User: The target is the FDX-ACB domain of the phenylalanine--tRNA ligase beta subunit from Anaplasma marginale.

Target sequence: HKYQPVKRDFAFVLDQGVQSQALVDVVGCIPGVAEVSVFDFYCGDNIPEGKVSIAVAVVMISKVGTMTESEIKDVSERIIALVAQKLGGELR

Starting antibody Fv, numbered sequentially along each chain: VH: EVHLQQSGPELVKPGASVKMSCKTSGYTSTNYDMHWMKQSHGKSLEWIGGIMIDKGKPTYNQKFKVRATLTVGRSSSTAYMDLRSLTSEDSAVYYCVRDEHRRGRLIQVWGAGTTVTVSS VL: DIVLTQSPGSLTVSLGQRATISCRASESLELFGVNFLHWYQQKPGQSPKLLIYRASNLAFGIPARFNGSGSGTDFALTINPVEADDVATYFCQQALRSPNTFGGGTKLEIK

Structure prediction before any mutation:
Amino acid sequence: HKYQPVKRDFAFVLDQGVQSQALVDVVGCIPGVAEVSVFDFYCGDNIPEGKVSIAVAVVMISKVGTMTESEIKDVSERIIALVAQKLGGELR
Amino acid sequence: EVHLQQSGPELVKPGASVKMSCKTSGYTSTNYDMHWMKQSHGKSLEWIGGIMIDKGKPTYNQKFKVRATLTVGRSSSTAYMDLRSLTSEDSAVYYCVRDEHRRGRLIQVWGAGTTVTVSS
Amino acid sequence: DIVLTQSPGSLTVSLGQRATISCRASESLELFGVNFLHWYQQKPGQSPKLLIYRASNLAFGIPARFNGSGSGTDFALTINPVEADDVATYFCQQALRSPNTFGGGTKLEIK
Repeated sequence: HKYQPVKRDFAFVLDQGVQSQALVDVVGCIPGVAEVSVFDFYCGDNIPEGKVSIAVAVVMISKVGTMTESEIKDVSERIIALVAQKLGGELR
Repeated sequence: EVHLQQSGPELVKPGASVKMSCKTSGYTSTNYDMHWMKQSHGKSLEWIGGIMIDKGKPTYNQKFKVRATLTVGRSSSTAYMDLRSLTSEDSAVYYCVRDEHRRGRLIQVWGAGTTVTVSS
Repeated sequence: DIVLTQSPGSLTVSLGQRATISCRASESLELFGVNFLHWYQQKPGQSPKLLIYRASNLAFGIPARFNGSGSGTDFALTINPVEADDVATYFCQQALRSPNTFGGGTKLEIK
């Protein structure tokens, strides 16, 4: 890609039955997202019964220029909303 | 360097309540969890509950849920535990523990503990 | 609650020898290829200190002579070589299911 990518981390609390690949796939379908990778899992105390926190690193890129703070915010809000809608995930 | 300073020892009678504190100094991030642990003399540890400092949302071990209340004073960087209806079985050292996850690493700091003695 | 059984209850070794402490869980601690088992050291009169997290990762500042191994239900902490500063009680903790529970402890002594 010809413009500098933006990297952001997100952690989502999900049912333990949700595969981490499902999280990667859902986030990866969002326009402006170039890469998604899982880098951490957390569960137990302060996580609801039957749930897990899955942390993902997201690479965002624009085809038309360097992403603005507004564009980064818009992509981030879409990620949070779509994970909630498709997987029942809550941002941690 | 992060430090946890816990409130001093408590000597109380059965049926009383105690409120103990845990002040964080040396680092001011709010992206961490605070946990409270009980250790009776010569015994293992038991989780009482925890609170996400960022959100102020507590969770509890069901064993302690009706008697424990966890709160935070975010402006003072202090976490609190109120433990009610004490019995001799509550005589223990109570620790606060700060948990932070950094890119898959667990960073953990323990307070020195607050000793609670319940005597009749 | 998940029960953790440590063995032995106490262990006496010579300086420079290997010490091995076992922790067995009542159910598997493995989820997503990660084993949610931690090890702690508690010296007399002190609060616990994290040694090993997620079965095999050294916590910050912990020397490499501490080693965690195992998976599923069977885990071990190995100290090699044992030094005088290692006199302490050692606890395993599971962090898969709340409440996070601890083993009963293993007391290490030097002869």

All structures and binding effects here are computed estimates, and none has been tested experimentally.

The first trial swaps heavy-chain H to R at position 35 and light-chain A to I at position 95. What happens?

Reply: Predicted binding is weaker, so the starting design remains the parent. Heavy-chain H35 rests against target D45 and N46, and light-chain A95 grazes target C43 and G44. Larger side chains may crowd this target loop, but the variant has no reliable placement to confirm that.

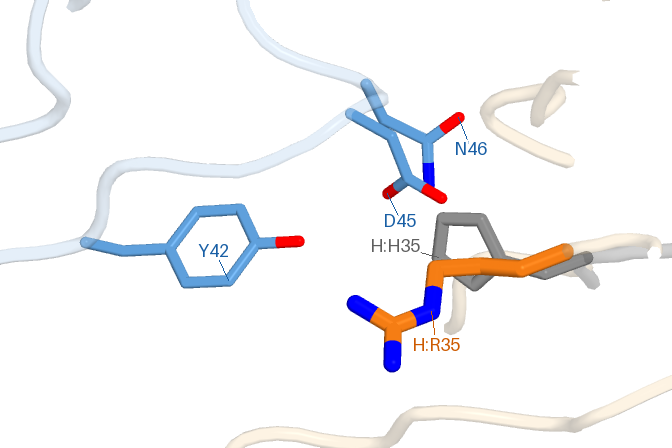
Heavy-chain H to R at position 35 near target Y42, D45 and N46, with the old side chain gray, the new one orange and target residues blue. These views use one predicted model apiece and draw its polar contacts as dashes; only those that persist from model to model count as bonds in the text.

User: What about heavy-chain R to L at position 102 with light-chain N to S at position 100?

Reply: The pair is predicted to stabilize the complex, and this design becomes the parent. In CDR-L3, S100 keeps hydrogen bonds to target D45 through its backbone and side chain, while losing the asparagine's packing and its bond to the D45 backbone. Heavy-chain position 102 makes no consistent contact before or after, so the contacts leave the gain unexplained.

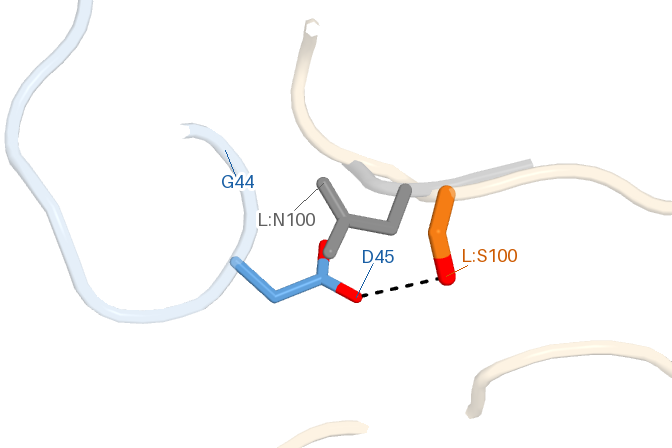
Light-chain N to S at position 100, beside target G44 and D45.

User: Next come heavy-chain K to P at position 55 and light-chain L to T at position 96.

Reply: Predicted affinity falls sharply, and the parent stays. Heavy-chain K55 only brushes target L91 and R92, while light-chain L96 forms a backbone-to-backbone hydrogen bond with target G44. Proline or a beta-branched threonine could reshape these binder loops, though the variant's position is too uncertain to tell.

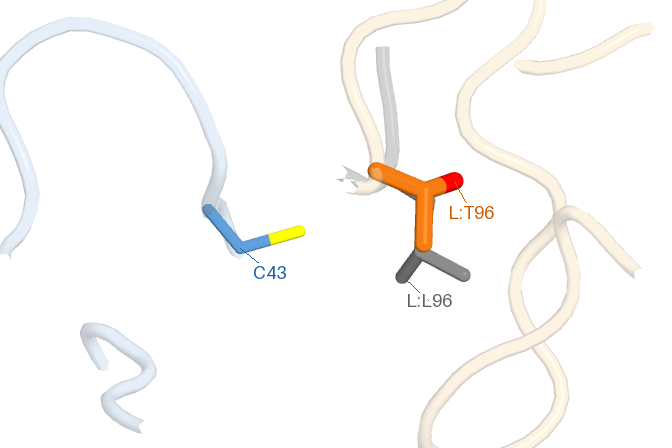
Light-chain L to T at position 96, near target C43.

User: How do light-chain L to T at position 31 and S to Y at position 100 fare?

Reply: They underperform badly in silico and are dropped. In the parent, light-chain L31 lies against target Q16 and S100 hydrogen-bonds to target D45. No dependable binding mode emerges for the variant. Tyrosine may be too bulky beside D45, and threonine offers less nonpolar surface than leucine.

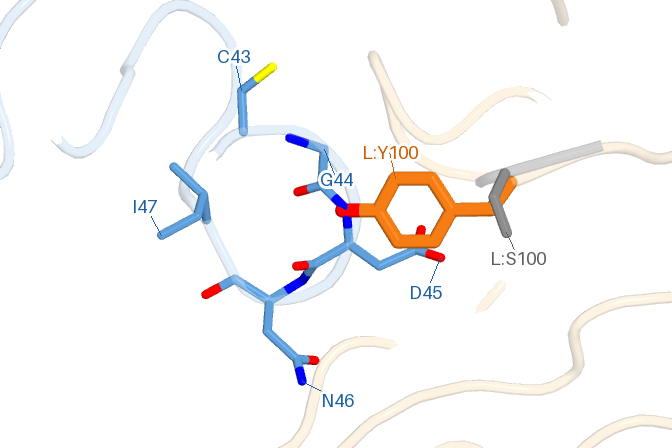
Light-chain S to Y at position 100, overlaid on the parent's pose with target residues C43 through I47.

User: And light-chain F to Y at position 32, F to L at position 36 and L to S at position 96?

Reply: Predicted binding is much weaker, leaving the parent unchanged. Both CDR-L1 phenylalanines touch target F41, with F32 also reaching target Q16 and V52, and F36 reaching target C43. Adding a hydroxyl and removing a ring may spoil this largely nonpolar fit. Light-chain L96, which bonds to the target G44 backbone, changes too, and the variant cannot be placed reliably.

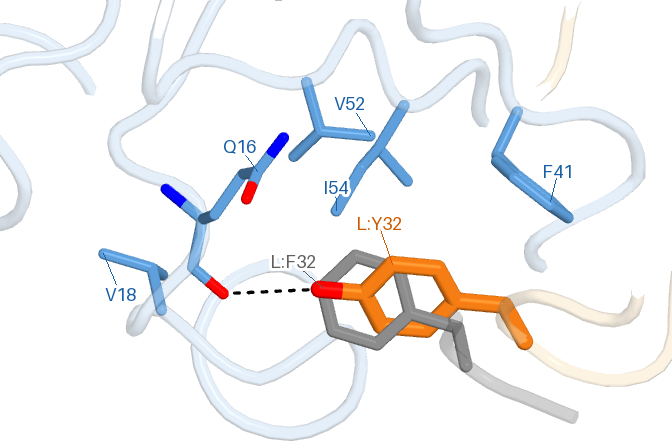
Light-chain F to Y at position 32, with target Q16, V18, F41, V52 and I54.

User: What follows from heavy-chain T to I at position 59 and R to F at position 103, plus light-chain S to P at position 98?

Reply: These swaps are predicted to destabilize the complex severely and are not kept. The parent has hydrogen bonds from heavy-chain T59 to target N46 and from light-chain S98 to target D45, plus a salt bridge from heavy-chain R103 to target D9. None of the new side chains can make these bonds, which may explain why the antibody sits differently. Heavy-chain I59 now meets target Y42, heavy-chain F103 leans on target K7 and bonds to D9 through its backbone, and light-chain P98 has no lasting contact.

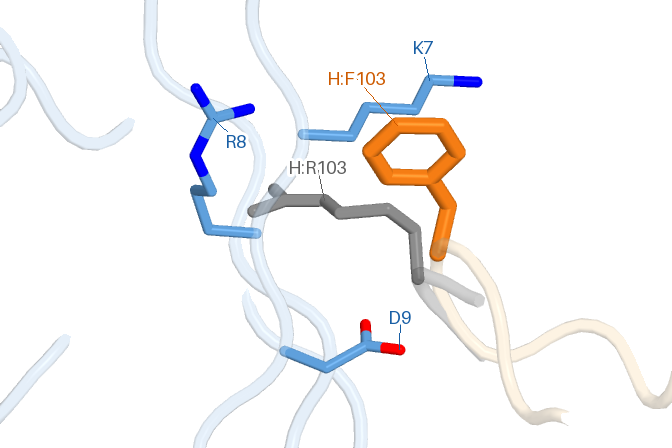
Heavy-chain R to F at position 103 near target K7, R8 and D9, with the old binder overlaid on the new pose.

User: Consider heavy-chain D to E at position 33, with light-chain F to Y at position 36 and P to A at position 99.

Reply: Predicted affinity drops steeply, so the parent stands. Heavy-chain D33 hydrogen-bonds to target Y42 and pairs with target R92, a geometry that a longer acid might miss. Light-chain F36 sits against target F41 and C43, and P99 skims target D45. Without a trustworthy model of the variant complex, no single swap can be blamed.

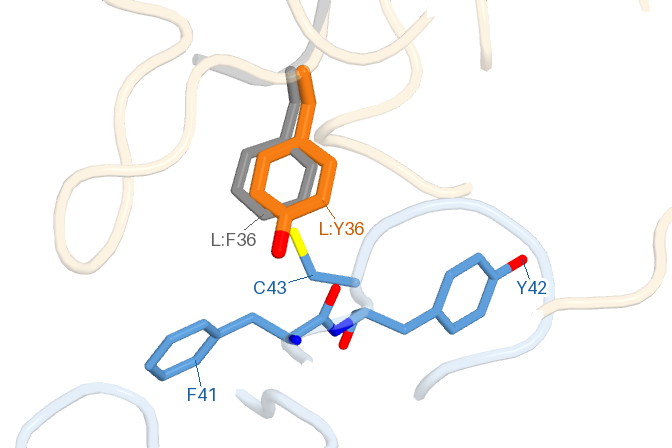
Light-chain F to Y at position 36, overlaid on the parent's pose with target F41, Y42 and C43.

User: What about heavy-chain K to Y at position 55 and R to D at position 103, with light-chain A to S at position 95?

Reply: This set performs far below the parent in silico and is discarded. Heavy-chain K55 and light-chain A95 make only glancing contacts, but heavy-chain R103 forms a salt bridge with target D9. Aspartate would put like charges together there, a plausible cost, although the variant's placement is unresolved.

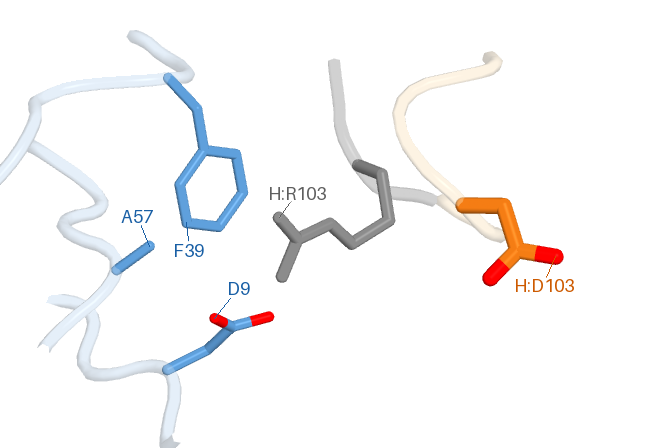
Heavy-chain R to D at position 103, overlaid on the parent's pose with target D9, F39 and A57.

User: The next trial has heavy-chain R to T at position 103, with light-chain F to I at position 32 and P to T at position 99.

Reply: Predicted binding is far weaker, and the parent is retained. Threonine cannot reproduce the heavy-chain salt bridge to target D9, and isoleucine may fit poorly where light-chain F32 meets target Q16, F41 and V52. Light-chain P99 hardly reaches target D45 but could shape its own loop. These remain guesses, since no credible arrangement is found.

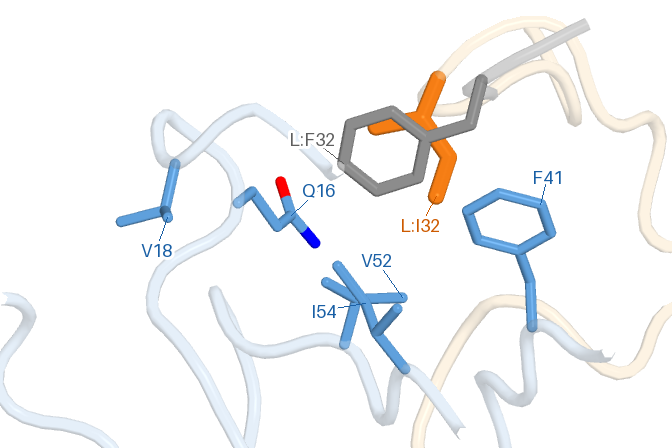
Light-chain F to I at position 32, with target Q16, V18, F41, V52 and I54.

User: And heavy-chain G to L at position 50 and R to H at position 103, with light-chain S to N at position 100?

Reply: The combination is predicted to destabilize the complex greatly and is set aside, with no dependable pose. Light-chain N100 already bonds to target D45 in the starting design, so suspicion falls more on the heavy chain. There, G50 lies just within reach of target N46 and may leave no room for leucine, while histidine is unlikely to keep the salt bridge to target D9.

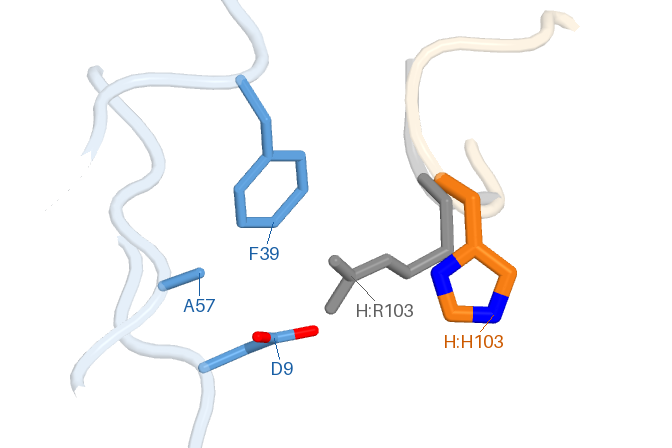
Heavy-chain R to H at position 103, overlaid on the parent's pose with target D9, F39 and A57.

User: What do heavy-chain H to R at position 101 and R to G at position 103 do?

Reply: Predicted affinity rises, making this the new parent. In CDR-H3, R101 keeps the histidine's contact with target Y42 and adds a salt bridge to target D40. G103 gives up the bridge to target D9 and only grazes target F39, so that bridge is dispensable here. The new charge pair may compensate, or glycine may let the loop settle, but the swaps are not tested separately.

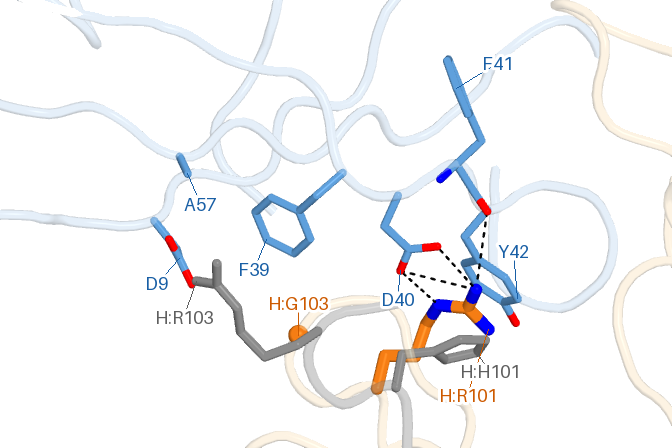
Heavy-chain H to R at position 101 and R to G at position 103, with target D9, F39, D40, F41, Y42 and A57.

User: How about heavy-chain M to E at position 52 and R to H at position 101, with light-chain S to G at position 100?

Reply: The variant underperforms in silico, so the parent holds. Heavy-chain E52 gains a salt bridge to target R92 but loses the methionine's contact with target N46. Heavy-chain H101 still touches target Y42, yet has a hydrogen bond to target D40 in place of the salt bridge. Light-chain G100 holds target D45 by its backbone alone. Together, these losses seem to outweigh the new charge pair.

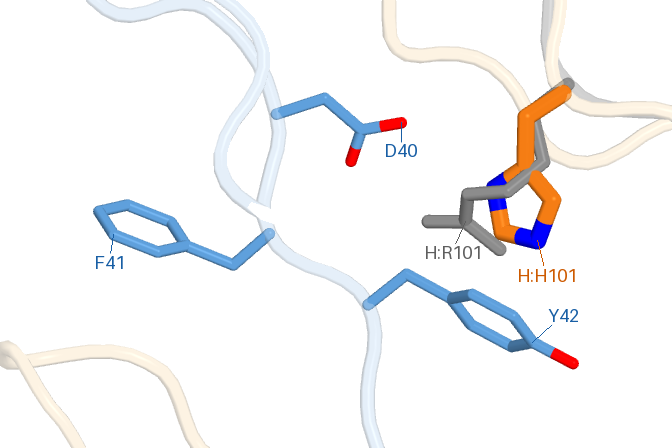
Heavy-chain R to H at position 101, with target D40, F41 and Y42.

User: Now take heavy-chain D to S at position 54 and R to Q at position 105, with light-chain F to M at position 32.

Reply: Predicted binding is stronger, and all three swaps enter the parent. Heavy-chain S54 hydrogen-bonds to the target R92 backbone, where aspartate had no consistent contact, and Q105 newly brushes target F39. Light-chain M32 keeps target Q16 and V52 and gains G17, while losing V18, F41 and I54.

Elsewhere, heavy-chain H35 bonds to target Y42, K55 pairs with target E90, and R101 reaches target F39. The gain may reflect this wider adjustment rather than any one swap.

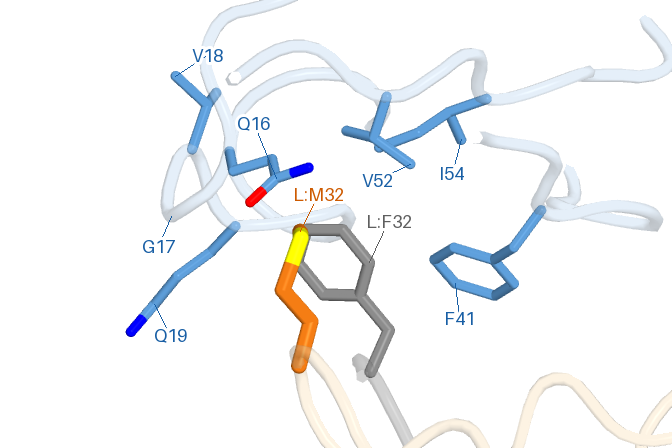
Light-chain F to M at position 32, with target Q16, G17, V18, Q19, F41, V52 and I54.

User: What about heavy-chain M to I at position 52 and S to T at position 54?

Reply: Predicted affinity is essentially unchanged, and the parent stays. In CDR-H2, I52 covers target N46 and R92 as methionine does, and T54 preserves the hydrogen bond to the target R92 backbone. Keeping the same chemistry appears to be enough at these positions.

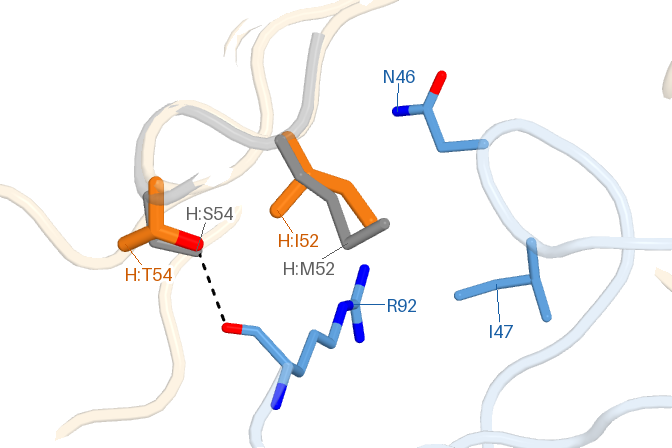
Heavy-chain M to I at position 52 and S to T at position 54, with target N46, I47 and R92.

User: And heavy-chain G to L at position 50 and Q to E at position 105, with light-chain R to L at position 97?

Reply: Predicted binding weakens drastically, and the swaps are rejected. The original residues only skim target N46, F39 and G44, respectively, and the variant has no reliable placement, so contacts explain little. Heavy-chain L50 again accompanies a large loss, which suggests crowding without proving it.

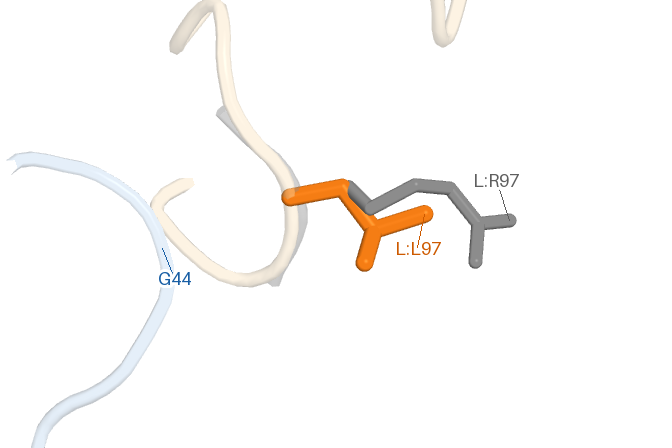
Light-chain R to L at position 97, overlaid on the parent's pose with target G44.

User: What happens with just heavy-chain M to E at position 52 and R to H at position 101?

Reply: The pair is predicted to destabilize the complex, even with light-chain S100 intact, and is not kept. Heavy-chain E52 again trades contact with target N46 for a salt bridge to target R92. Heavy-chain H101 keeps target Y42 and hydrogen-bonds to target D40, but loses the salt bridge and the contact with target F39. Removing the arginine's like charge near R92 apparently does not make up for the losses.

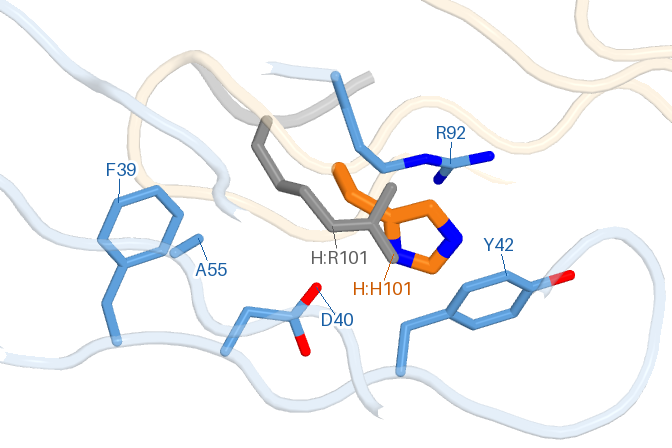
Heavy-chain R to H at position 101, with target F39, D40, Y42, A55 and R92.

User: Which design is best overall, and what does this target want?

Reply: The best is the current parent, which far outperforms the start in silico and has a confidently modeled interface. It carries heavy-chain S54, R101, L102, G103 and Q105, and light-chain M32 and S100.

Final sequence: VH: EVHLQQSGPELVKPGASVKMSCKTSGYTSTNYDMHWMKQSHGKSLEWIGGIMISKGKPTYNQKFKVRATLTVGRSSSTAYMDLRSLTSEDSAVYYCVRDERLGGQLIQVWGAGTTVTVSS VL: DIVLTQSPGSLTVSLGQRATISCRASESLELMGVNFLHWYQQKPGQSPKLLIYRASNLAFGIPARFNGSGSGTDFALTINPVEADDVATYFCQQALRSPSTFGGGTKLEIK

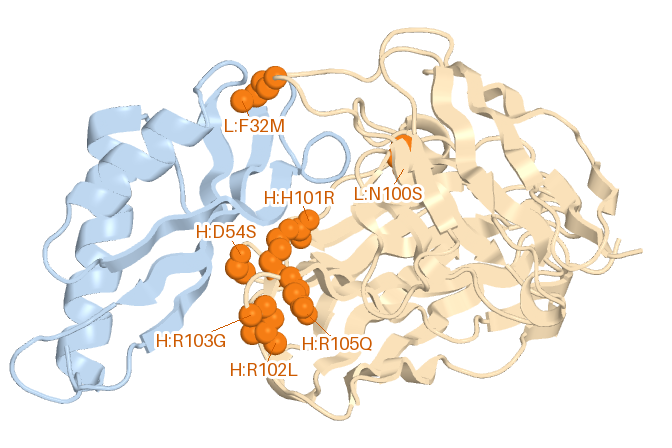
The whole final complex, with the target pale blue, the binder pale orange and side chains that differ from the start as orange spheres.

The predictions favor compact hydrogen-bonding residues along the target's D45 and N46 loop: light-chain S98 and S100 and heavy-chain T59, with heavy-chain W47 resting against D45. Target D40 suits positive partners, heavy-chain R101 and light-chain R54, while target Y42 bonds to heavy-chain H35. Target F41 takes nonpolar light-chain V34 and F36, with L31 and M32 covering target Q16 nearby. Target D9 is met by the backbones of heavy-chain G103 and G104.

At the target's C-terminal end, the models favor heavy-chain D33 pairing with R92, K55 pairing with E90, nonpolar methionine or isoleucine at position 52, and serine or threonine at position 54.

Every swap is tested in combination, so the cautions are tentative. The predictions disfavor added bulk beside the target loop at heavy-chain positions 35 and 50 and light-chain positions 95 and 100, replacing light-chain F36, and combining heavy-chain E52 with H101.